Editing a minibinder against a PX domain-containing protein

The surface this binder covers, on a PX domain-containing protein from Euteleostomi, combines loops rich in aromatic side chains with parts of helices and strands, dotted with serines and positively charged residues. The binder has 73 residues and three helices.

Target sequence: LQEFITVRVQDPRLQNEGSWSSYVDFKIFLHTNSKAFTAKTSCVRRRYSEFVWLKKKLQKNVGLVQVPELPPKSFFSSFNSEDFLEKRRKGLQSFLDRVLNMTVCLSDSQLHLFLQTQLPIGHIQDCVQGLTPYTVTDAILTYASSNRGWAQEEGGGLQDPGSVPPPYESVGR

Starting binder: MTEQERQEERSLKKVVRFYRREAKAGTSMSEIFRQIEEMLKSGELKIDLEGEGGDQLTVVLIPLSAEYQAAQQ

Predicted structure:
Amino acid sequence: LQEFITVRVQDPRLQNEGSWSSYVDFKIFLHTNSKAFTAKTSCVRRRYSEFVWLKKKLQKNVGLVQVPELPPKSFFSSFNSEDFLEKRRKGLQSFLDRVLNMTVCLSDSQLHLFLQTQLPIGHIQDCVQGLTPYTVTDAILTYASSNRGWAQEEGGGLQDPGSVPPPYESVGR
Amino acid sequence: MTEQERQEERSLKKVVRFYRREAKAGTSMSEIFRQIEEMLKSGELKIDLEGEGGDQLTVVLIPLSAEYQAAQQ
């Protein structure tokens, strides 16, 4: 059968409502039979600033090849909030579709951790630099095991401030 | 909180106050946004649009714009 990578950016949500640390994030659903990916299915939530981080990291690794554009960082040209979020969602979807069609990007471990774990970007950086007790593959497999049924898709509950990935039980550490 | 986070919080509060004052005065939404953009360019508002501050600015502006549009109906 033909190899495929399907990515969908959907479901913008307001997180940390009522706080000056509030943000909107987007659900990224990935489904693939490609052997380039550690997990066949993943669902994570990422905010716009994390996409900005990813683009910068990918651009560093690909050199002279141009990484696809992100949607605009502001909405000052749009006066409809629903339209702005939908335009942003579409732009983020297009960005990932194009990145996933670039072989040089598919070899970047930072892309895989971004798409297949809920690690904060600082932890992604530590992991790829070998500064964590777990490997890239370990992180992805552990996250996939914890979210096998997608029943724990709720990220960012109000009980722990800051960036908190979904519950993750690792007896090894 | 870092000094940058404190500056962004102050700037976000300024945006909310400015928006509501101008909306009450009848300033068009496009003119309100233009003035906010000018304050970002001049440094009067210190918000990193590519970072967490930009995410937070999105959160504050979306409901204010919806509120303004609903009042136009």

All structures and outcomes here come from computation, with effects judged by scoring the modelled interface and not by experiment. Each step edits the running best, initially the starting design, and is compared with it.

1. Binder Phe33, in helix 2, rests against target Phe75, Phe76 and Phe79. What happens on changing phenylalanine 33 to histidine? Result: The variant is predicted to bind far worse, and the starting design stays. The model cannot place it reliably on the target. Possibly this design depends on a fully nonpolar ring among the target's phenylalanines.

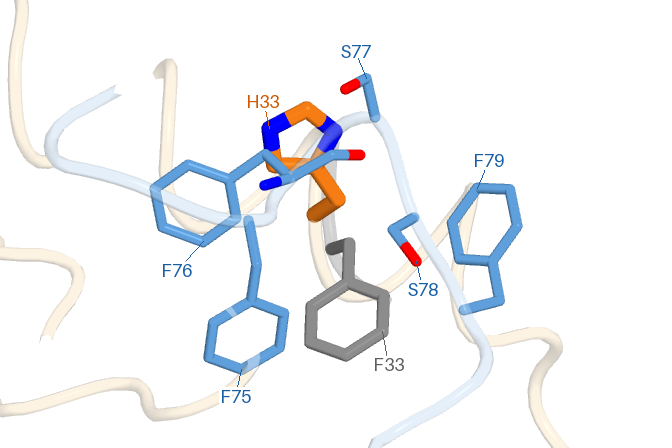
Phenylalanine 33 to histidine, overlaid on the earlier design's pose, with the old side chain gray, the new one orange and target residues, including Phe75, Phe76 and Phe79, blue. Only one of the repeated predictions is pictured each time, with dashes for its possible hydrogen bonds; the text goes by what most predictions agree on, which may be fewer bonds.

2. Binder Asp55, in helix 3, forms a salt bridge with target Arg47 and hydrogen bonds to the side chain and backbone of target Ser49. How does aspartate 55 to glutamate fare? Result: It is inferior by the score and is dropped. No dependable arrangement of the complex emerges. Since the charge is unchanged, the extra methylene probably carries the carboxylate out of position.

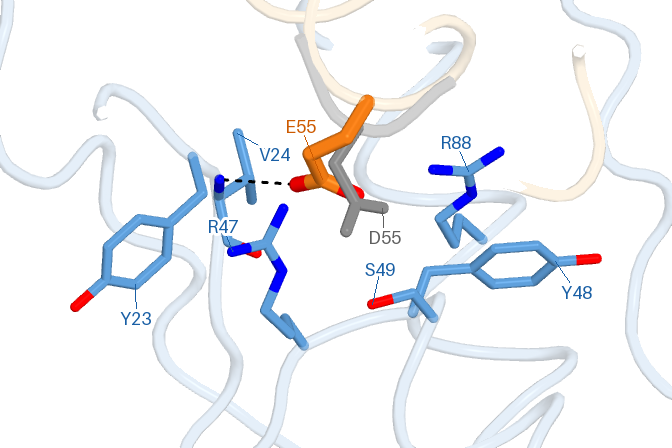
Aspartate 55 to glutamate, near target Arg47, Tyr48 and Ser49.

3. Further along helix 3, binder Ile62 touches target Ser81 and Leu85. What follows from isoleucine 62 to glutamine? Result: The edit is predicted to impair binding severely and is not kept. The binder's placement becomes uncertain, perhaps because a polar amide is poorly suited to the largely hydrophobic face of this target helix.

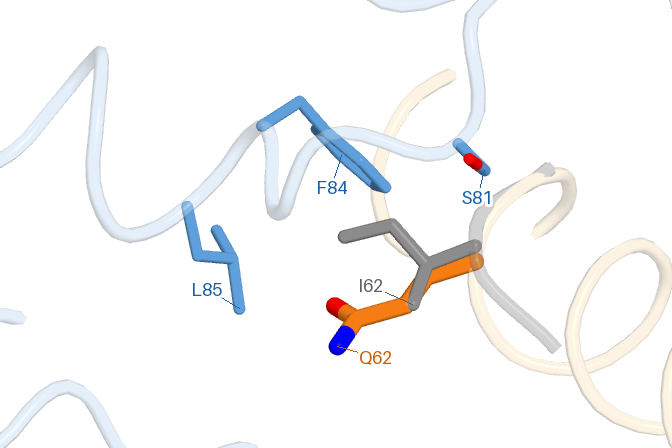
Isoleucine 62 to glutamine, beside target Ser81, Phe84 and Leu85.

4. Binder Val16, in helix 1, only grazes target Trp20. What does valine 16 to alanine do? Result: The variant is a better predicted binder and becomes the running best. Ala16 has no consistent target contact in this model, and elsewhere binder Ser30 and Gln69 lose their contacts with target Phe79. A smaller side chain might ease the fit around the tryptophan, but the contacts do not explain the gain.

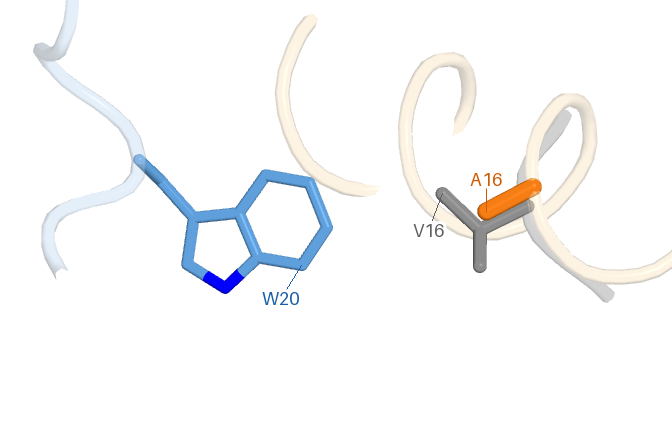
Valine 16 to alanine, with target Trp20.

5. In the running best, binder Ile62 meets target Phe75 as well as Ser81 and Leu85. What about isoleucine 62 to valine? Result: This design is less likely to bind, by the model, so isoleucine stays. Val62 gives up those contacts and merely brushes target Phe84. Valine is hydrophobic but a carbon shorter, which suggests that reach matters here.

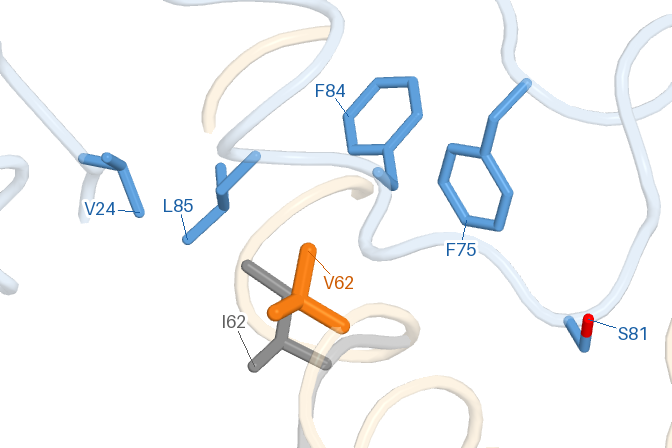
Isoleucine 62 to valine, among target Phe75, Ser81, Phe84 and Leu85.

6. Binder Leu49, in the loop before helix 3, lies against target Lys73. How does the design respond to leucine 49 to valine? Result: It becomes a far poorer predicted binder, and the edit is discarded. There is no trustworthy complex to inspect. Valine is shorter and branches closer to the backbone, so it may miss the lysine's hydrocarbon stem or alter the loop's shape.

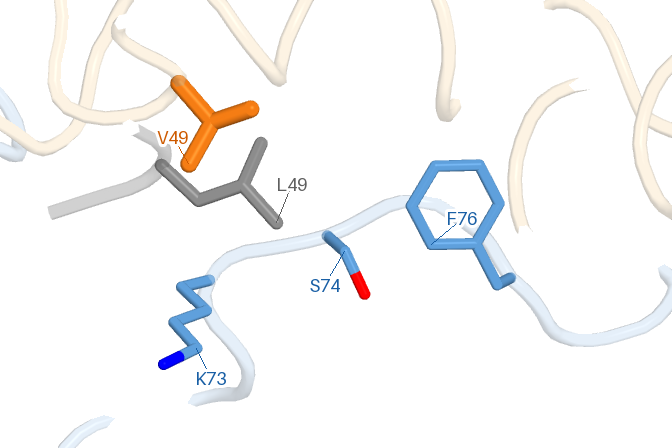
Leucine 49 to valine, overlaid on the earlier design's pose, with target Lys73, Ser74 and Phe76.

7. Binder Asp55 still pairs with target Arg47 and hydrogen bonds to target Ser49. What comes of aspartate 55 to asparagine? Result: The variant is far inferior by the score, and aspartate remains. The model finds no convincing way to seat the binder. Asparagine has nearly the same shape but no charge, so loss of the salt bridge is a likely cause.

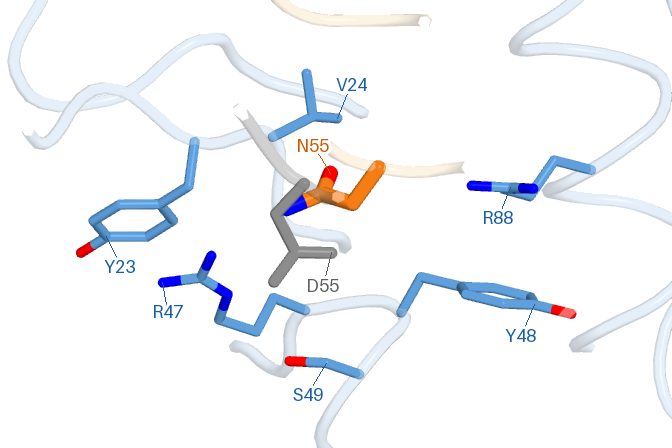
Aspartate 55 to asparagine, near target Arg47, Ser49 and Arg88.

8. In helix 3, binder Thr58 touches target Phe75 and Phe84, while binder Ile62 touches target Phe75, Ser81 and Leu85. What if threonine 58 to aspartate and isoleucine 62 to methionine come together? Result: The pair is predicted to improve binding, and both edits enter the running best. Asp58 stays against Phe84 and forms a salt bridge with target Arg88, while Met62 lies against Phe75, Ser81 and Phe84. Charge pairing and flexible packing could each help, but this step cannot separate them.

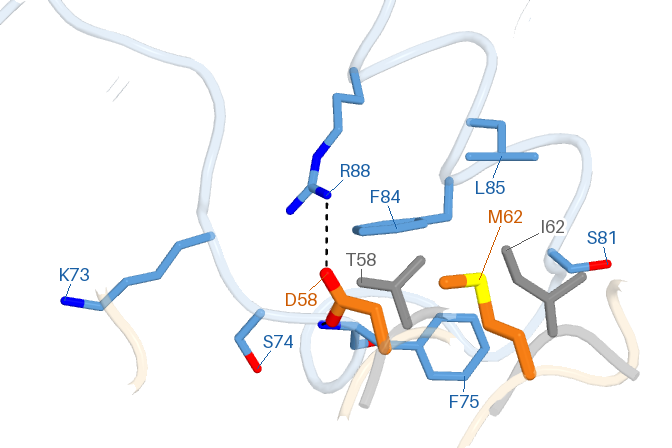
Threonine 58 to aspartate and isoleucine 62 to methionine, with target Phe75, Ser81, Phe84 and Arg88.

9. Binder Asp55 retains its links to target Arg47 and Ser49. What is the effect of aspartate 55 to tryptophan? Result: The design is much less likely to bind, by the model, and is set aside. Its position on the target is unresolved. A bulky, neutral indole cannot supply the salt bridge and probably crowds the site. Together with glutamate and asparagine, it points to a need for both short length and negative charge.

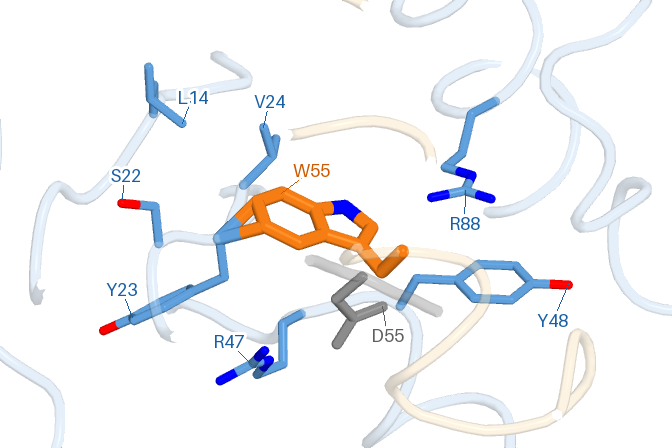
Aspartate 55 to tryptophan, with target Tyr23, Val24, Arg47 and Tyr48.

10. Binder Met62 contacts target Phe75, Ser81 and Phe84. With binder Asp58 in place, what does methionine 62 to isoleucine do? Result: The reversal is predicted to bind far worse, so methionine stays. Ile62 touches target Ser81, Phe84 and Leu85 but misses Phe75. Binder Ile36 and Leu40 also leave target Phe76, although binder Gln56 gains a hydrogen bond to the backbone of target Trp20 and binder Gln69 meets target Asn80. This isolates a contribution from Met62 when Asp58 is present, plausibly because its unbranched chain lets helices 2 and 3 settle on the target together.

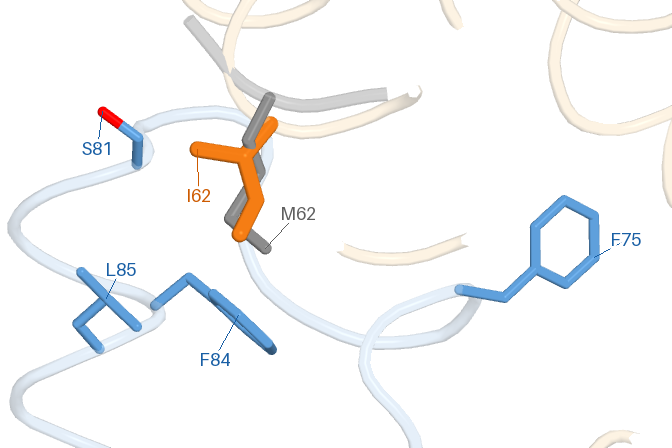
Methionine 62 to isoleucine, among target Phe75, Ser81, Phe84 and Leu85.

11. Binder Glu37, in helix 2, leans on target Phe76. How does glutamate 37 to glutamine compare? Result: Predicted binding is essentially unchanged, and the running best keeps glutamate. Gln37 makes the same contact, and binder Ser65 now touches target Phe75. The packing probably comes from the stem that both side chains share, with charge mattering little.

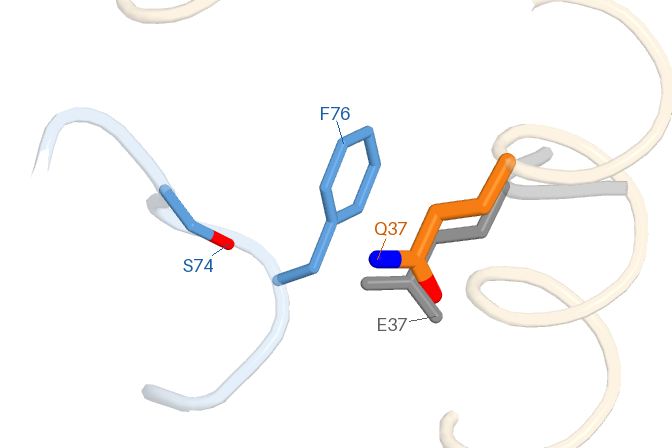
Glutamate 37 to glutamine, beside target Ser74 and Phe76.

12. Binder Phe33 now sits against target Phe76 and Phe79. What does phenylalanine 33 to histidine do in the present running best? Result: The variant is superior by the score and is carried forward. His33 contacts target Phe75 and Phe79 and hydrogen bonds to the backbone of Phe76. Binder Leu57 picks up Phe76 and binder Ser65 picks up Phe75, while binder Gln56 stops packing against target Trp20. The same edit is strongly unfavorable in step 1, so its effect depends on the intervening edits at positions 16, 58 and 62. These may seat the binder so that histidine's polar ring finds a partner.

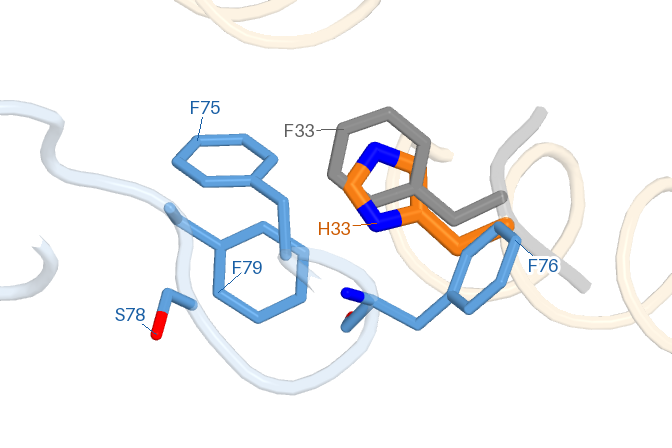
Phenylalanine 33 to histidine, with target Phe75, Phe76, Ser78 and Phe79.

13. Binder Pro63 lies within helix 3 and has no persistent contact with the target. What follows from proline 63 to glutamine? Result: The design is predicted to bind better and takes over as the running best. Gln63 only skims target Leu14, which hardly accounts for the gain. More likely the helix benefits, since glutamine supplies the backbone hydrogen bond donor that proline lacks.

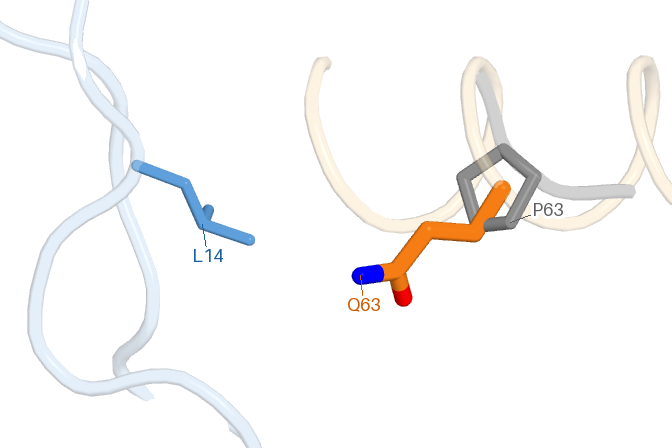
Proline 63 to glutamine, with target Leu14.

14. Binder Leu40, in helix 2, rests on target Phe76. How does leucine 40 to glutamate fare? Result: The two designs are about level by the score, and leucine is retained. Glu40 still touches Phe76, and binder His33 gains a hydrogen bond to the backbone of target Ser78. The position may be exposed enough for a charged tip to remain in water.

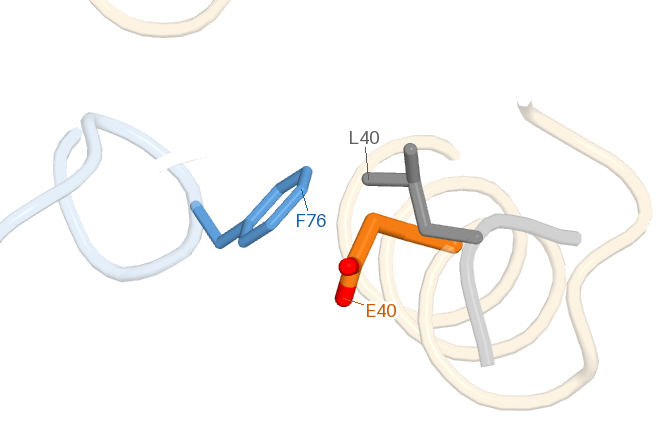
Leucine 40 to glutamate, beside target Phe76.

15. In helix 3, binder Val60 touches target Trp20, and binder Met62 now spans target Phe75, Ser81, Phe84 and Leu85. What comes of valine 60 to threonine together with methionine 62 to tyrosine? Result: The variant is a poorer predicted binder, and neither edit is kept. Thr60 scarcely reaches Trp20 and Tyr62 retains only Ser81, though binder His33 adds packing with target Phe76. Both edited sites lose hydrophobic contact, so either or both could be responsible.

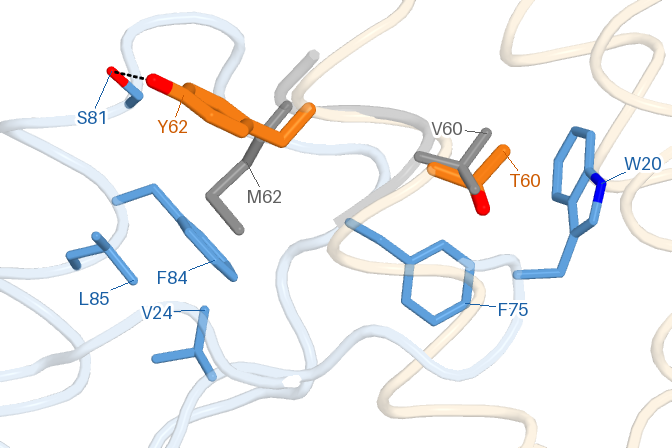
Valine 60 to threonine and methionine 62 to tyrosine, with target Trp20, Phe75, Ser81, Phe84 and Leu85.

16. With binder Leu40 still against target Phe76, what does leucine 40 to glutamine do? Result: The variant is about as likely to bind, by the model, and the running best stands. Gln40 makes no lasting target contact, while binder His33 gains packing with Phe76. As with glutamate, the inference is that leucine's own contact here is dispensable.

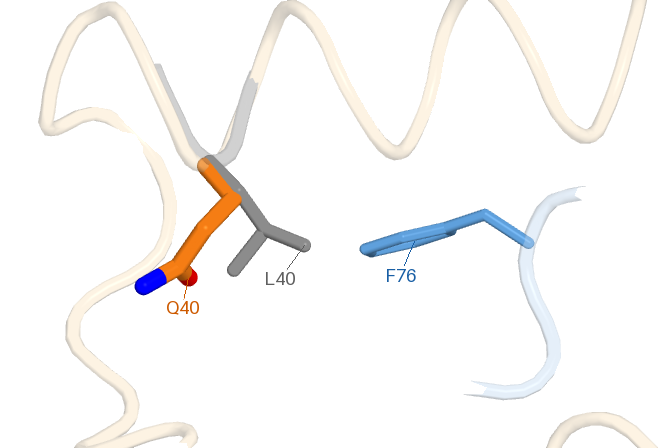
Leucine 40 to glutamine, beside target Phe76.

The overall best is the design from step 13. It carries valine 16 to alanine, phenylalanine 33 to histidine, threonine 58 to aspartate, isoleucine 62 to methionine and proline 63 to glutamine. It is predicted to bind far better than the start, and its interface is modelled with confidence.

Final binder: MTEQERQEERSLKKVARFYRREAKAGTSMSEIHRQIEEMLKSGELKIDLEGEGGDQLDVVLMQLSAEYQAAQQ

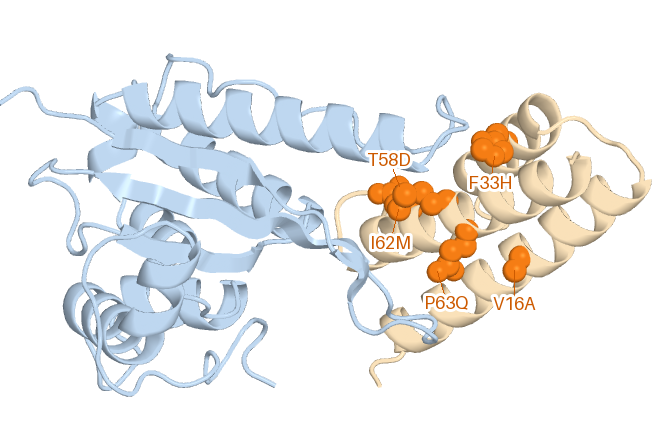
The whole final complex, with the target pale blue, the binder pale orange and the side chains that differ from the start as orange spheres.

What, then, does this target want from a binder? On helix 3, the predictions favor a short, negatively charged side chain at position 55, where aspartate engages target Arg47 and Ser49. They also favor flexible, hydrophobic methionine at 62, against target Phe75, Ser81, Phe84 and Leu85. Binder Asp58 accompanies it and pairs with target Arg88, though its separate benefit is not established.

The target's aromatic loops are covered mainly by nonpolar packing. Binder Met29 meets target Phe79, binder Ile36, Leu57 and Leu61 gather around target Phe76, and binder Val60 joins helix 1 around target Trp20. Small alanine is favored over valine at binder position 16 and does touch that tryptophan in the final model. At binder position 33, histidine offers both ring packing and a hydrogen bond to the target backbone, but it is favored only with the earlier edits in place.

Within the binder, the predictions argue against lengthening or neutralizing Asp55, placing glutamine or valine at 62, returning to isoleucine there alongside Asp58, combining Thr60 with Tyr62, and shortening Leu49 to valine. They prefer glutamine to proline at 63, inside the helix, while positions 37 and 40 accept the polar replacements tried with little change in predicted binding.